The starting design is a nanobody (VHH) that sits against a helical face of its target, a ClpS core domain-containing adaptor protein from an unclassified Helicobacter.

Target sequence: MNDNSLQKDSVLPIFNAVVILKDDDLTLEFLLSLLTSLFRKNEMEANDIIMDVYHNDESVVGIYTYDIAEYKTQLALGLARSLGESLRLELRRVA

Starting nanobody: QVKLEESGGGLVQAGGSLRLSCAASGSISSSYIMGWFRQAPGKEREFVADISYSGRKTYYADSVKGRFTIYRDNYKNTVYLQMNSLKPEDTAVYYCNAFDPVRIEQYWGQGTQVTVSS

Here is the predicted structure of the unmutated complex.
Amino acid sequence: MNDNSLQKDSVLPIFNAVVILKDDDLTLEFLLSLLTSLFRKNEMEANDIIMDVYHNDESVVGIYTYDIAEYKTQLALGLARSLGESLRLELRRVA
Amino acid sequence: QVKLEESGGGLVQAGGSLRLSCAASGSISSSYIMGWFRQAPGKEREFVADISYSGRKTYYADSVKGRFTIYRDNYKNTVYLQMNSLKPEDTAVYYCNAFDPVRIEQYWGQGTQVTVSS
């Protein structure tokens, strides 16, 4: 049966946003290091993200498939722990 | 090492318009976030607006949203604040701010007076 029900049942890539939350103990130096190295942001993109966190208490730092978003999140949290830095990240499904 | 010079302030009637300018000069080696703050007599300095280096992100205090527009010309290292529909409560000294997030350095101008009469 060739109908639209197959589109409803098909598995599309599920994307997740990695979201950084405002954190009074997060150093700007560490945040910039994460954005440019792990999340591959250029200076302008990092600038935008910093403004979003300041004004909106959060910002999307990247959108990835679930496995990649989880990998990057766990790596960033692990780096923060190893360096004694504070970091709060969330994964949110992109609709 | 970075100097900010505001201009464009003055006396204007309520409902009028002004455009503030802030030129950055000196040892400019990074992409700055730039913005405007203001301080009325007897009050604390408050945020008005800021703009990212790319210009893609702009934010406004609720009290000025829809009336003020911030924009920048990175070739001139200058940020502007177009102030429309001015009200007496907009009367303040307006300060330009530049923030270098890479060096974690912040700069302030000396301020320009804006006075809105009824």
């Amino acid at each position: 049966m060739n109908d639209n029900s197959l589109q409803k049942d098909s598995v599309l890539p599920i994307f997740n946003a990695v979201v950084i939350l405002k954190d009074d103990d997060l150093t700007l130096e560490f945040l910039l290091s994460l954005l440019t190295s792990l999340f591959r942001k250029n200076e302008m993109e990092a600038n935008d993200i910093i403004m979003d966190v300041y004004h909106n208490d959060e910002s999307v730092v990247g959108i990835y498939t679930y496995d990649i978003a989880e990998y990057k999140t766990q790596l960033a949290l692990g780096l923060a722990r190893s360096l004694g830095e504070s970091l709060r990240l969330e994964l949110r499904r992109v609709a | 090492q970075v100097k900010l010079e505001e201009s464009g302030g003055g006396l204007v009637q309520a409902g009028g318009s002004l455009r503030l300018s802030c030129a950055a000069s000196g040892s400019i080696s990074s992409s700055y976030i730039m913005g405007w703050f203001r301080q009325a007599p007897g009050k604390e300095r408050e945020f008005v607006a800021d703009i990212s280096y790319s210009g893609r992100k702009t934010y406004y205090a609720d009290s000025v949203k829809g009336r003020f527009t911030i924009y920048r010309d990175n070739y001139k290292n200058t940020v502007y604040l177009q102030m429309n529909s001015l009200k007496p409560e907009d009367t303040a000294v307006y300060y330009c701010n530049a923030f270098d997030p890479v060096r974690i350095e912040q700069y302030w101008g000396q301020g320009t007076q804006v006075t809105v009469s009824s």

All structures and binding effects here are model predictions, not experimental findings. Residues are numbered sequentially along each chain, with no antibody numbering scheme.

The binder's CDR2 loop makes most of the contact, lying along the target from Met44 to Asn56. CDR1 meets target Glu43, Asn47 and Met51, CDR3 reaches target Leu28, and framework Phe47 rests against target His55. This nanobody is the first working design, the one each mutant is made from and compared with.

## Ser31Leu with Arg56Ala

Binder Ser31 hydrogen-bonds through backbone to target Glu43 and Asn47, and binder Arg56 forms a salt bridge with target Asp48. Do Ser31Leu and Arg56Ala together reduce affinity?

Yes, predicted affinity decreases. Leu31 leans on Glu43 but keeps only the bond to Asn47, while Ala56 hardly reaches Asp48. The lost polar contacts are a likely cause, though the edits cannot be judged separately.

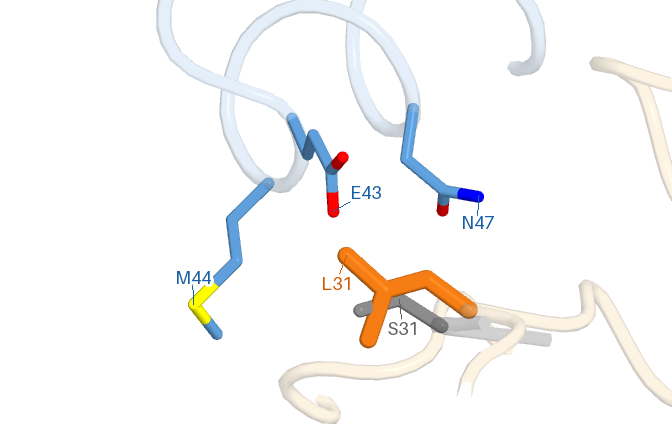
Ser31Leu, with the old side chain in gray, the new one in orange, and target Glu43, Met44 and Asn47 in blue. The close-ups each come from a single predicted structure, whose polar contacts are dashed; the text goes by what most predictions agree on, which may be fewer bonds.

## Ser54Tyr with Tyr59Asn

Binder Ser54 touches target Met44 and hydrogen-bonds to Asp48. Binder Tyr59 lies against target Met51 and His55 and hydrogen-bonds to Asp52 and Asn56. What do Ser54Tyr and Tyr59Asn do to affinity?

They lower predicted affinity sharply, and the mutant cannot be placed reliably on the target. Crowding at position 54, the loss of tyrosine's ring and reach at 59, or both could be responsible.

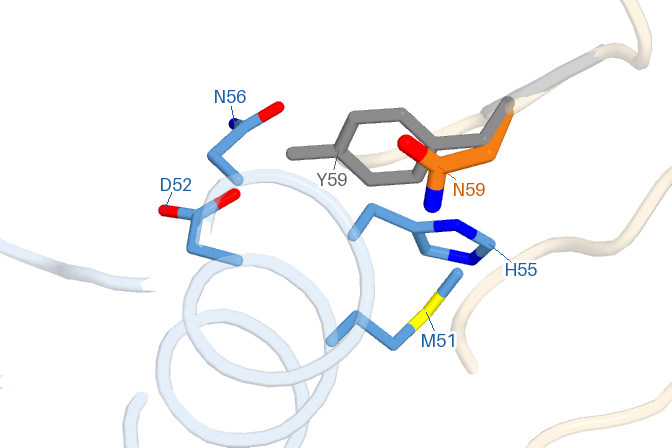
Tyr59Asn, with the mutant laid onto the working design's pose beside target Met51, Asp52, His55 and Asn56.

## Ile51Met

Binder Ile51, in CDR2, only grazes the target's Met51. Is binding preserved in the Ile51Met mutant?

No, predicted binding is reduced. The new methionine is just as marginal a contact, and binder Tyr59 settles against target Asn56. These contacts do not explain the decline.

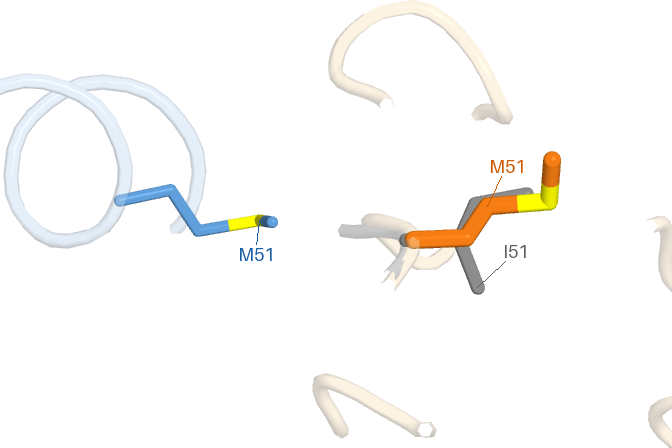
The binder's Ile51Met edit beside the target's Met51.

## Ile33Thr

Binder Ile33, in CDR1, rests against target Asn47 and Met51. Does Ile33Thr hurt or help binding?

It hurts predicted binding. Thr33 stays against Met51 and gains a hydrogen bond to Asn47. That bond apparently fails to repay the loss of nonpolar surface beside the methionine.

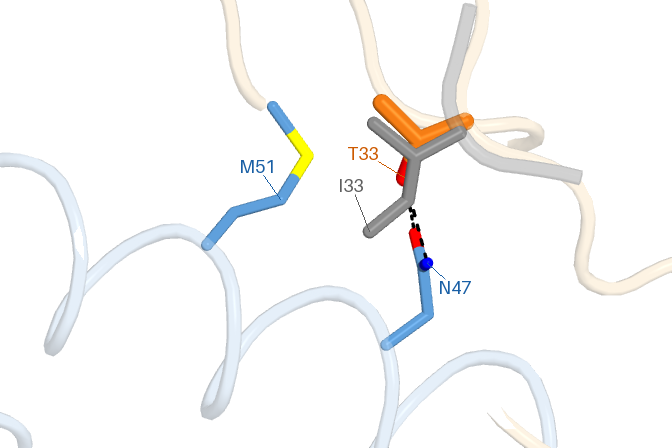
Ile33Thr with target Asn47 and Met51.

## Ser52Leu

Binder Ser52, in CDR2, hydrogen-bonds to target Asp48. Does Ser52Leu reduce affinity?

Yes, modelled affinity falls steeply, and no dependable binding arrangement emerges. Leucine has no hydroxyl to offer the carboxylate, and it probably forces nonpolar bulk into a tight, polar spot.

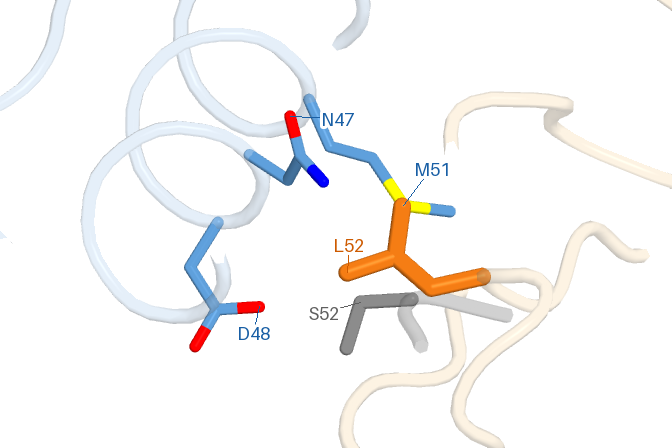
Ser52Leu with target Asn47, Asp48 and Met51.

## Arg56Ser

Binder Arg56, in CDR2, pairs its positive charge with target Asp48. What does Arg56Ser do to affinity?

It lowers predicted affinity. Ser56 hydrogen-bonds to Asp48, but a neutral hydroxyl seems a poor substitute for the salt bridge. Other binder contacts loosen too: Ser31 and Ser54 no longer nestle against target Glu43 and Met44, respectively, and Tyr53 loses its backbone bond to target Asn47.

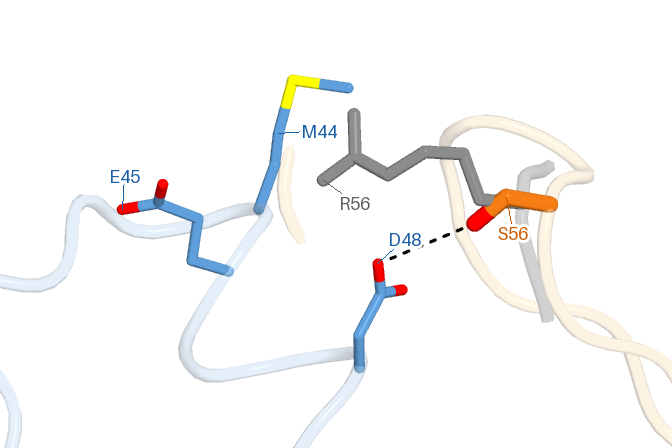
Arg56Ser with target Met44, Glu45 and Asp48.

## Asp50Ile

Binder Asp50, in CDR2, touches target Met51 and His55 and hydrogen-bonds to the histidine. Is binding preserved in the Asp50Ile mutant?

No, predicted binding is greatly reduced, and the binder's placement becomes uncertain. Isoleucine's side chain cannot hydrogen-bond, which suggests that His55 needs a polar partner here.

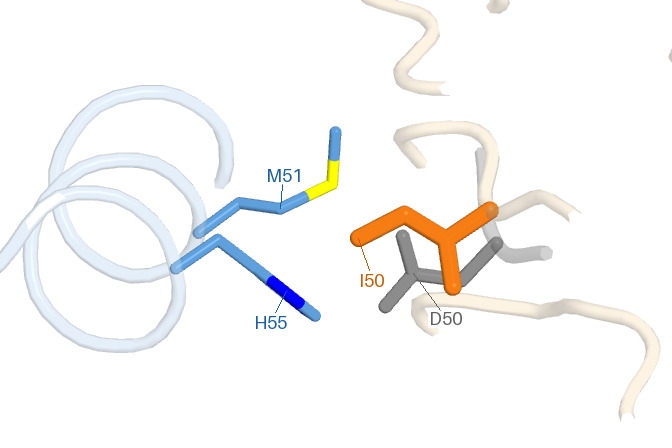
Asp50Ile with target Met51 and His55.

## Ile51Trp with Tyr53Asp

Binder Ile51 lightly brushes target Met51, while binder Tyr53 covers target Met44 and makes a backbone hydrogen bond with Asn47. Do Ile51Trp and Tyr53Asp hurt or help binding?

They hurt predicted binding badly, leaving no trustworthy pose. Tryptophan may distort CDR2, and aspartate replaces a ring with negative charge near an already acidic helix. Either could account for the loss.

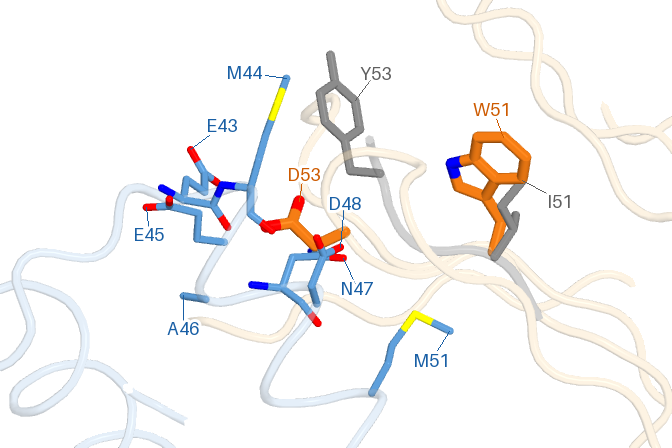
Tyr53Asp and Ile51Trp, with the mutant laid onto the working design's pose near target Glu43 through Asp48 and Met51.

## Tyr53His with Arg56Phe

Binder Tyr53 lies against target Met44 and bonds to Asn47, and binder Arg56 pairs with target Asp48. Do Tyr53His and Arg56Phe reduce affinity?

Yes, computed affinity decreases. His53 only skims Asn47, and Phe56 finds no lasting partner. Binder Ser54 loses target Met44 and Asp48, while binder Val102 replaces Ser31 in leaning on target Glu43. A looser CDR2 grip is the likely reason, with neither edit singled out.

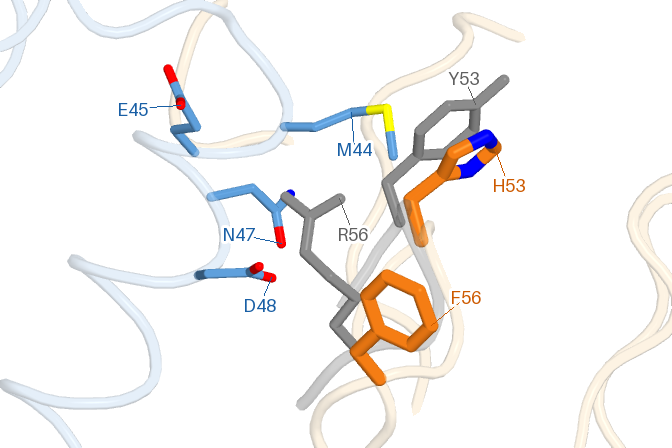
Tyr53His and Arg56Phe with target Met44, Glu45, Asn47 and Asp48.

## Ser31Gly with Ile33Phe

In CDR1, Ser31 meets target Glu43 and Asn47, and Ile33 meets target Asn47 and Met51. What do Ser31Gly and Ile33Phe do to affinity?

They raise predicted affinity, and both edits enter the working design. Phe33 keeps isoleucine's partners and also reaches target Ile50 and Tyr54. Gly31 gives up Glu43 but retains a backbone bond to Asn47, and binder Ser30 gains one. Binder Phe99 moves from target Leu28 to Tyr54, binder Ile104 also leaves Leu28, and binder Tyr59 closes against target Asn56.

The ring plausibly covers the hydrophobic patch more fully, though glycine's flexibility may share the credit.

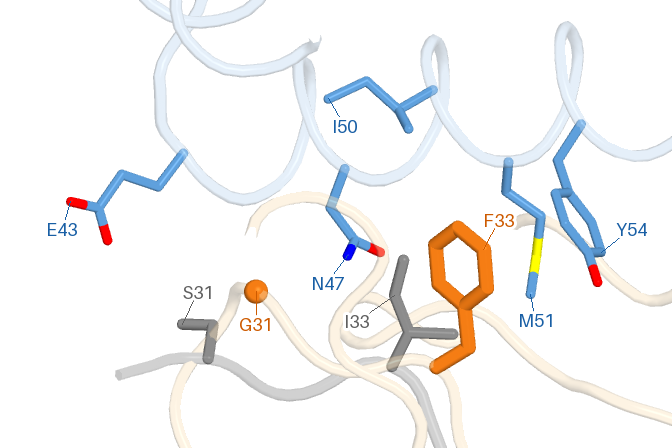
Ile33Phe and Ser31Gly with target Glu43, Asn47, Ile50, Met51 and Tyr54.

## Thr58Ile

Binder Thr58, in CDR2, has no consistent contact with the target. Is binding preserved in the Thr58Ile mutant?

No, predicted binding is much reduced. Ile58 also stays off the target, yet binder Phe33 loses target Tyr54, binder Ser30 loses its bond to target Asn47, and binder Ser52 eases away from target Asp48. Binder Ile104 regains target Leu28. The effect is probably indirect, perhaps through the shape of CDR2.

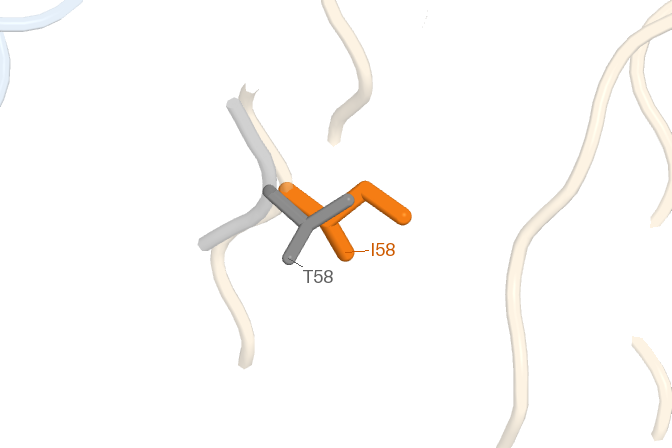
Thr58Ile, with no target residue near enough to draw.

## Ser30Lys

Binder Ser30, in CDR1, hydrogen-bonds to target Glu43 and, through backbone, to Asn47. Does Ser30Lys hurt or help binding?

It hurts predicted binding severely. Lys30 scarcely meets either partner, and binder Ser52, Tyr59 and Val102 lose their snug fit with target Asp48, Asn56 and Glu29, respectively. A positive charge near glutamate looks attractive, but serine's short, well-placed hydrogen bond appears to matter more.

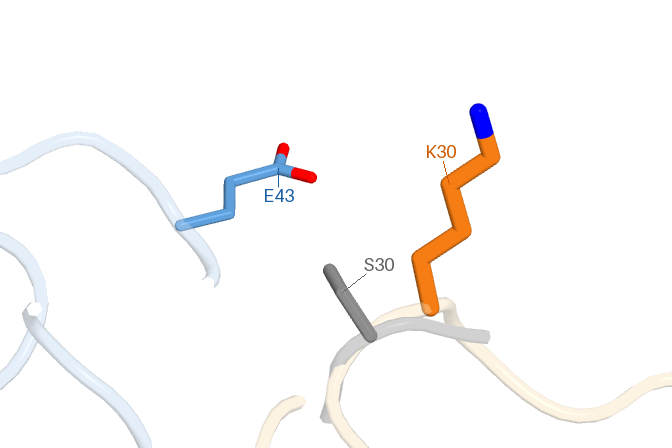
Ser30Lys with target Glu43.

## Asp100Asn

Binder Asp100, in CDR3, holds no stable contact with the target. Does Asp100Asn reduce affinity?

No, predicted affinity increases, and the edit joins Ser31Gly and Ile33Phe in the working design. Asn100 makes no stable contact either, so contacts do not explain the gain. Removing a negative charge may ease repulsion from this acidic face.

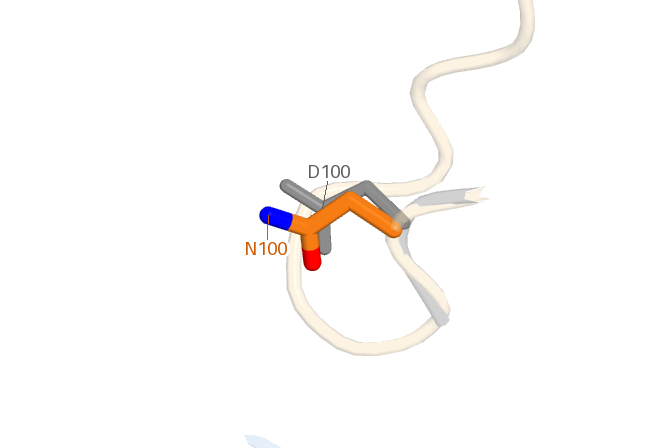
Asp100Asn, with no target residue close enough to show.

## Phe33Ala with Pro101Ala

Binder Phe33 spans target Asn47, Ile50, Met51 and Tyr54, while Pro101 in CDR3 grazes target Leu28 and Ile50. What do Phe33Ala and Pro101Ala do to affinity?

They lower predicted affinity greatly. Ala33 retains only Met51, while Ala101 meets Ile50. Binder Gly31, Asn100 and Ala101 form hydrogen bonds to target Asn47, and Asn100 also bonds to target Glu43, but binder Ser30 and Ser52 lose their bonds to the target. The new contacts seem unable to replace the old, although losing proline's rigidity could matter alongside losing the aromatic ring.

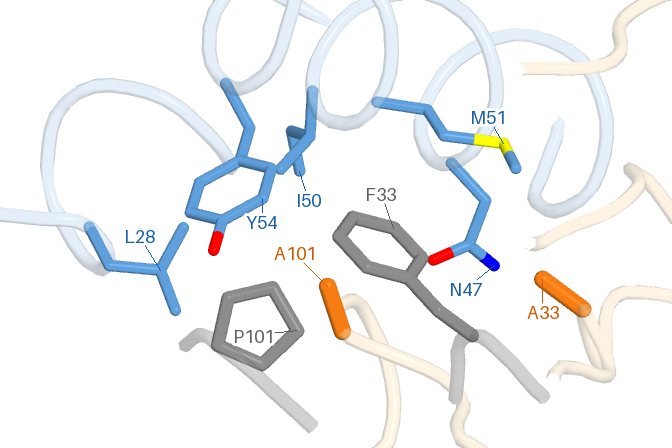
Phe33Ala and Pro101Ala with target Leu28, Asn47, Ile50, Met51 and Tyr54.

## Gly31Asn with Phe33Ile

Binder Gly31 now only brushes target Asn47, and binder Phe33 covers the patch around target Met51. Is binding preserved with Gly31Asn and Phe33Ile?

No, modelled binding is far weaker. Asn31 hydrogen-bonds to target Glu43 and Asn47, but Ile33 falls short of target Ile50 and Tyr54. Binder Pro101 picks up Ile50, binder Ser30 and Tyr53 lose their backbone bonds to Asn47, and binder Ser52 sits less closely against target Asp48. The missing ring is a plausible cause, though Asn31 may contribute.

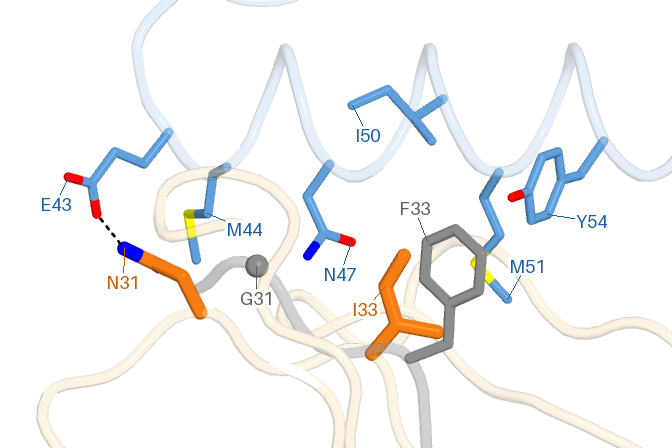
Phe33Ile and Gly31Asn with target Glu43, Met44, Asn47, Ile50, Met51 and Tyr54.

## Ile51Met in a new background

Binder Ile51 still makes only glancing contact with target Met51. Does Ile51Met hurt or help the current working design?

Neither: predicted binding is about the same, and the edit is not carried forward. The methionine remains peripheral, while binder Lys57 gains contact with target Met51. Since the same edit sets back the starting design, its effect appears to depend on the surrounding sequence.

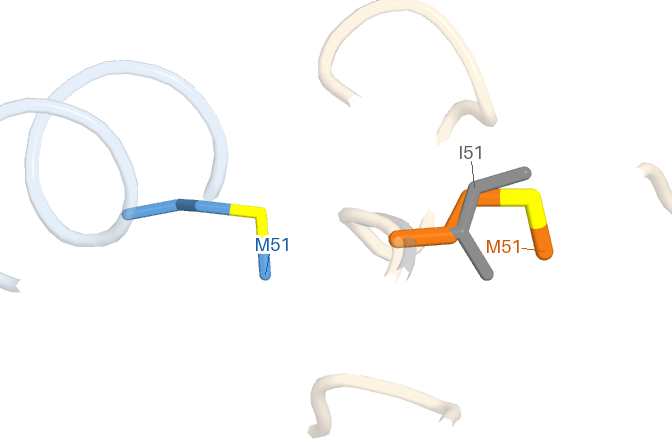
Ile51Met in the binder, next to target Met51.

## Phe33Leu

Binder Phe33 lies across target Asn47, Ile50, Met51 and Tyr54. Does Phe33Leu alone reduce affinity?

Yes, predicted affinity drops sharply, and the mutant finds no convincing position on the target. With no accompanying edit, the loss traces to position 33. Leucine is hydrophobic too, so phenylalanine's size and flat ring are probably what suit this patch.

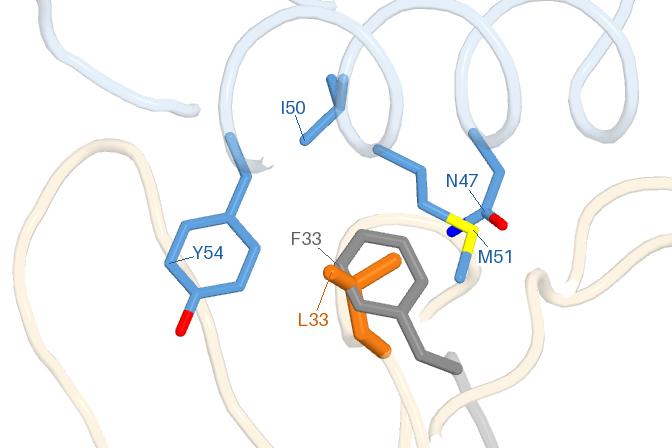
Phe33Leu with target Asn47, Ile50, Met51 and Tyr54.

## The resulting design

The best design carries Ser31Gly, Ile33Phe and Asp100Asn. It is predicted to bind far better than the starting nanobody, with a confidently modelled interface.

Its sequence: QVKLEESGGGLVQAGGSLRLSCAASGSISSGYFMGWFRQAPGKEREFVADISYSGRKTYYADSVKGRFTIYRDNYKNTVYLQMNSLKPEDTAVYYCNAFNPVRIEQYWGQGTQVTVSS

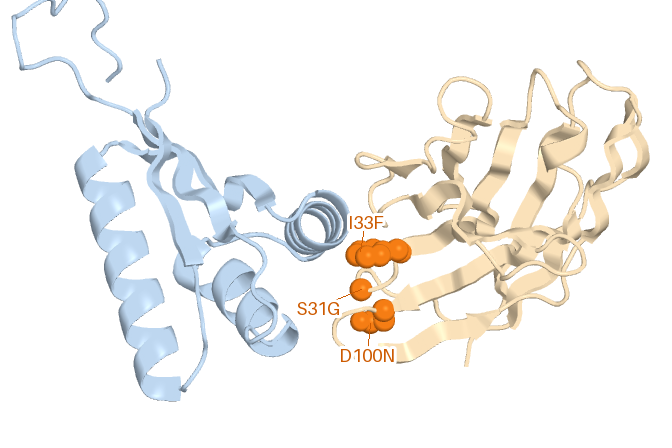
The whole final complex, with the target in pale blue, the binder in pale orange, and side chains that differ from the start as orange spheres.

## What does this target want from a binder?

The predictions favor a broad aromatic side chain, here phenylalanine, at binder position 33, over target Asn47, Ile50, Met51 and Tyr54. Nonpolar CDR3 residues extend that cover in the final model, with Phe99 on target Tyr54 and Val102 on target Leu28, Glu29 and Leu32, though neither is tested by an edit.

Around this patch they favor well-placed polar groups: small hydroxyls at binder positions 30 and 52 for target Glu43 and Asp48, aspartate at 50 for target His55, and arginine at 56 for target Asp48. Binder Lys57 adds a salt bridge to target Asp52. Binder Tyr53, Ser54 and Tyr59 also look worth keeping, although the evidence for them, as for Gly31, comes from paired edits. At binder position 100, neutral asparagine is preferred to aspartate.

The predictions argue against shrinking binder position 33, trading CDR2's polar contacts for hydrophobic ones, or adding lysine at 30 merely because an acid is near. They also counsel care at binder positions 51 and 58, where an edit can weaken modelled binding despite little or no contact with the target.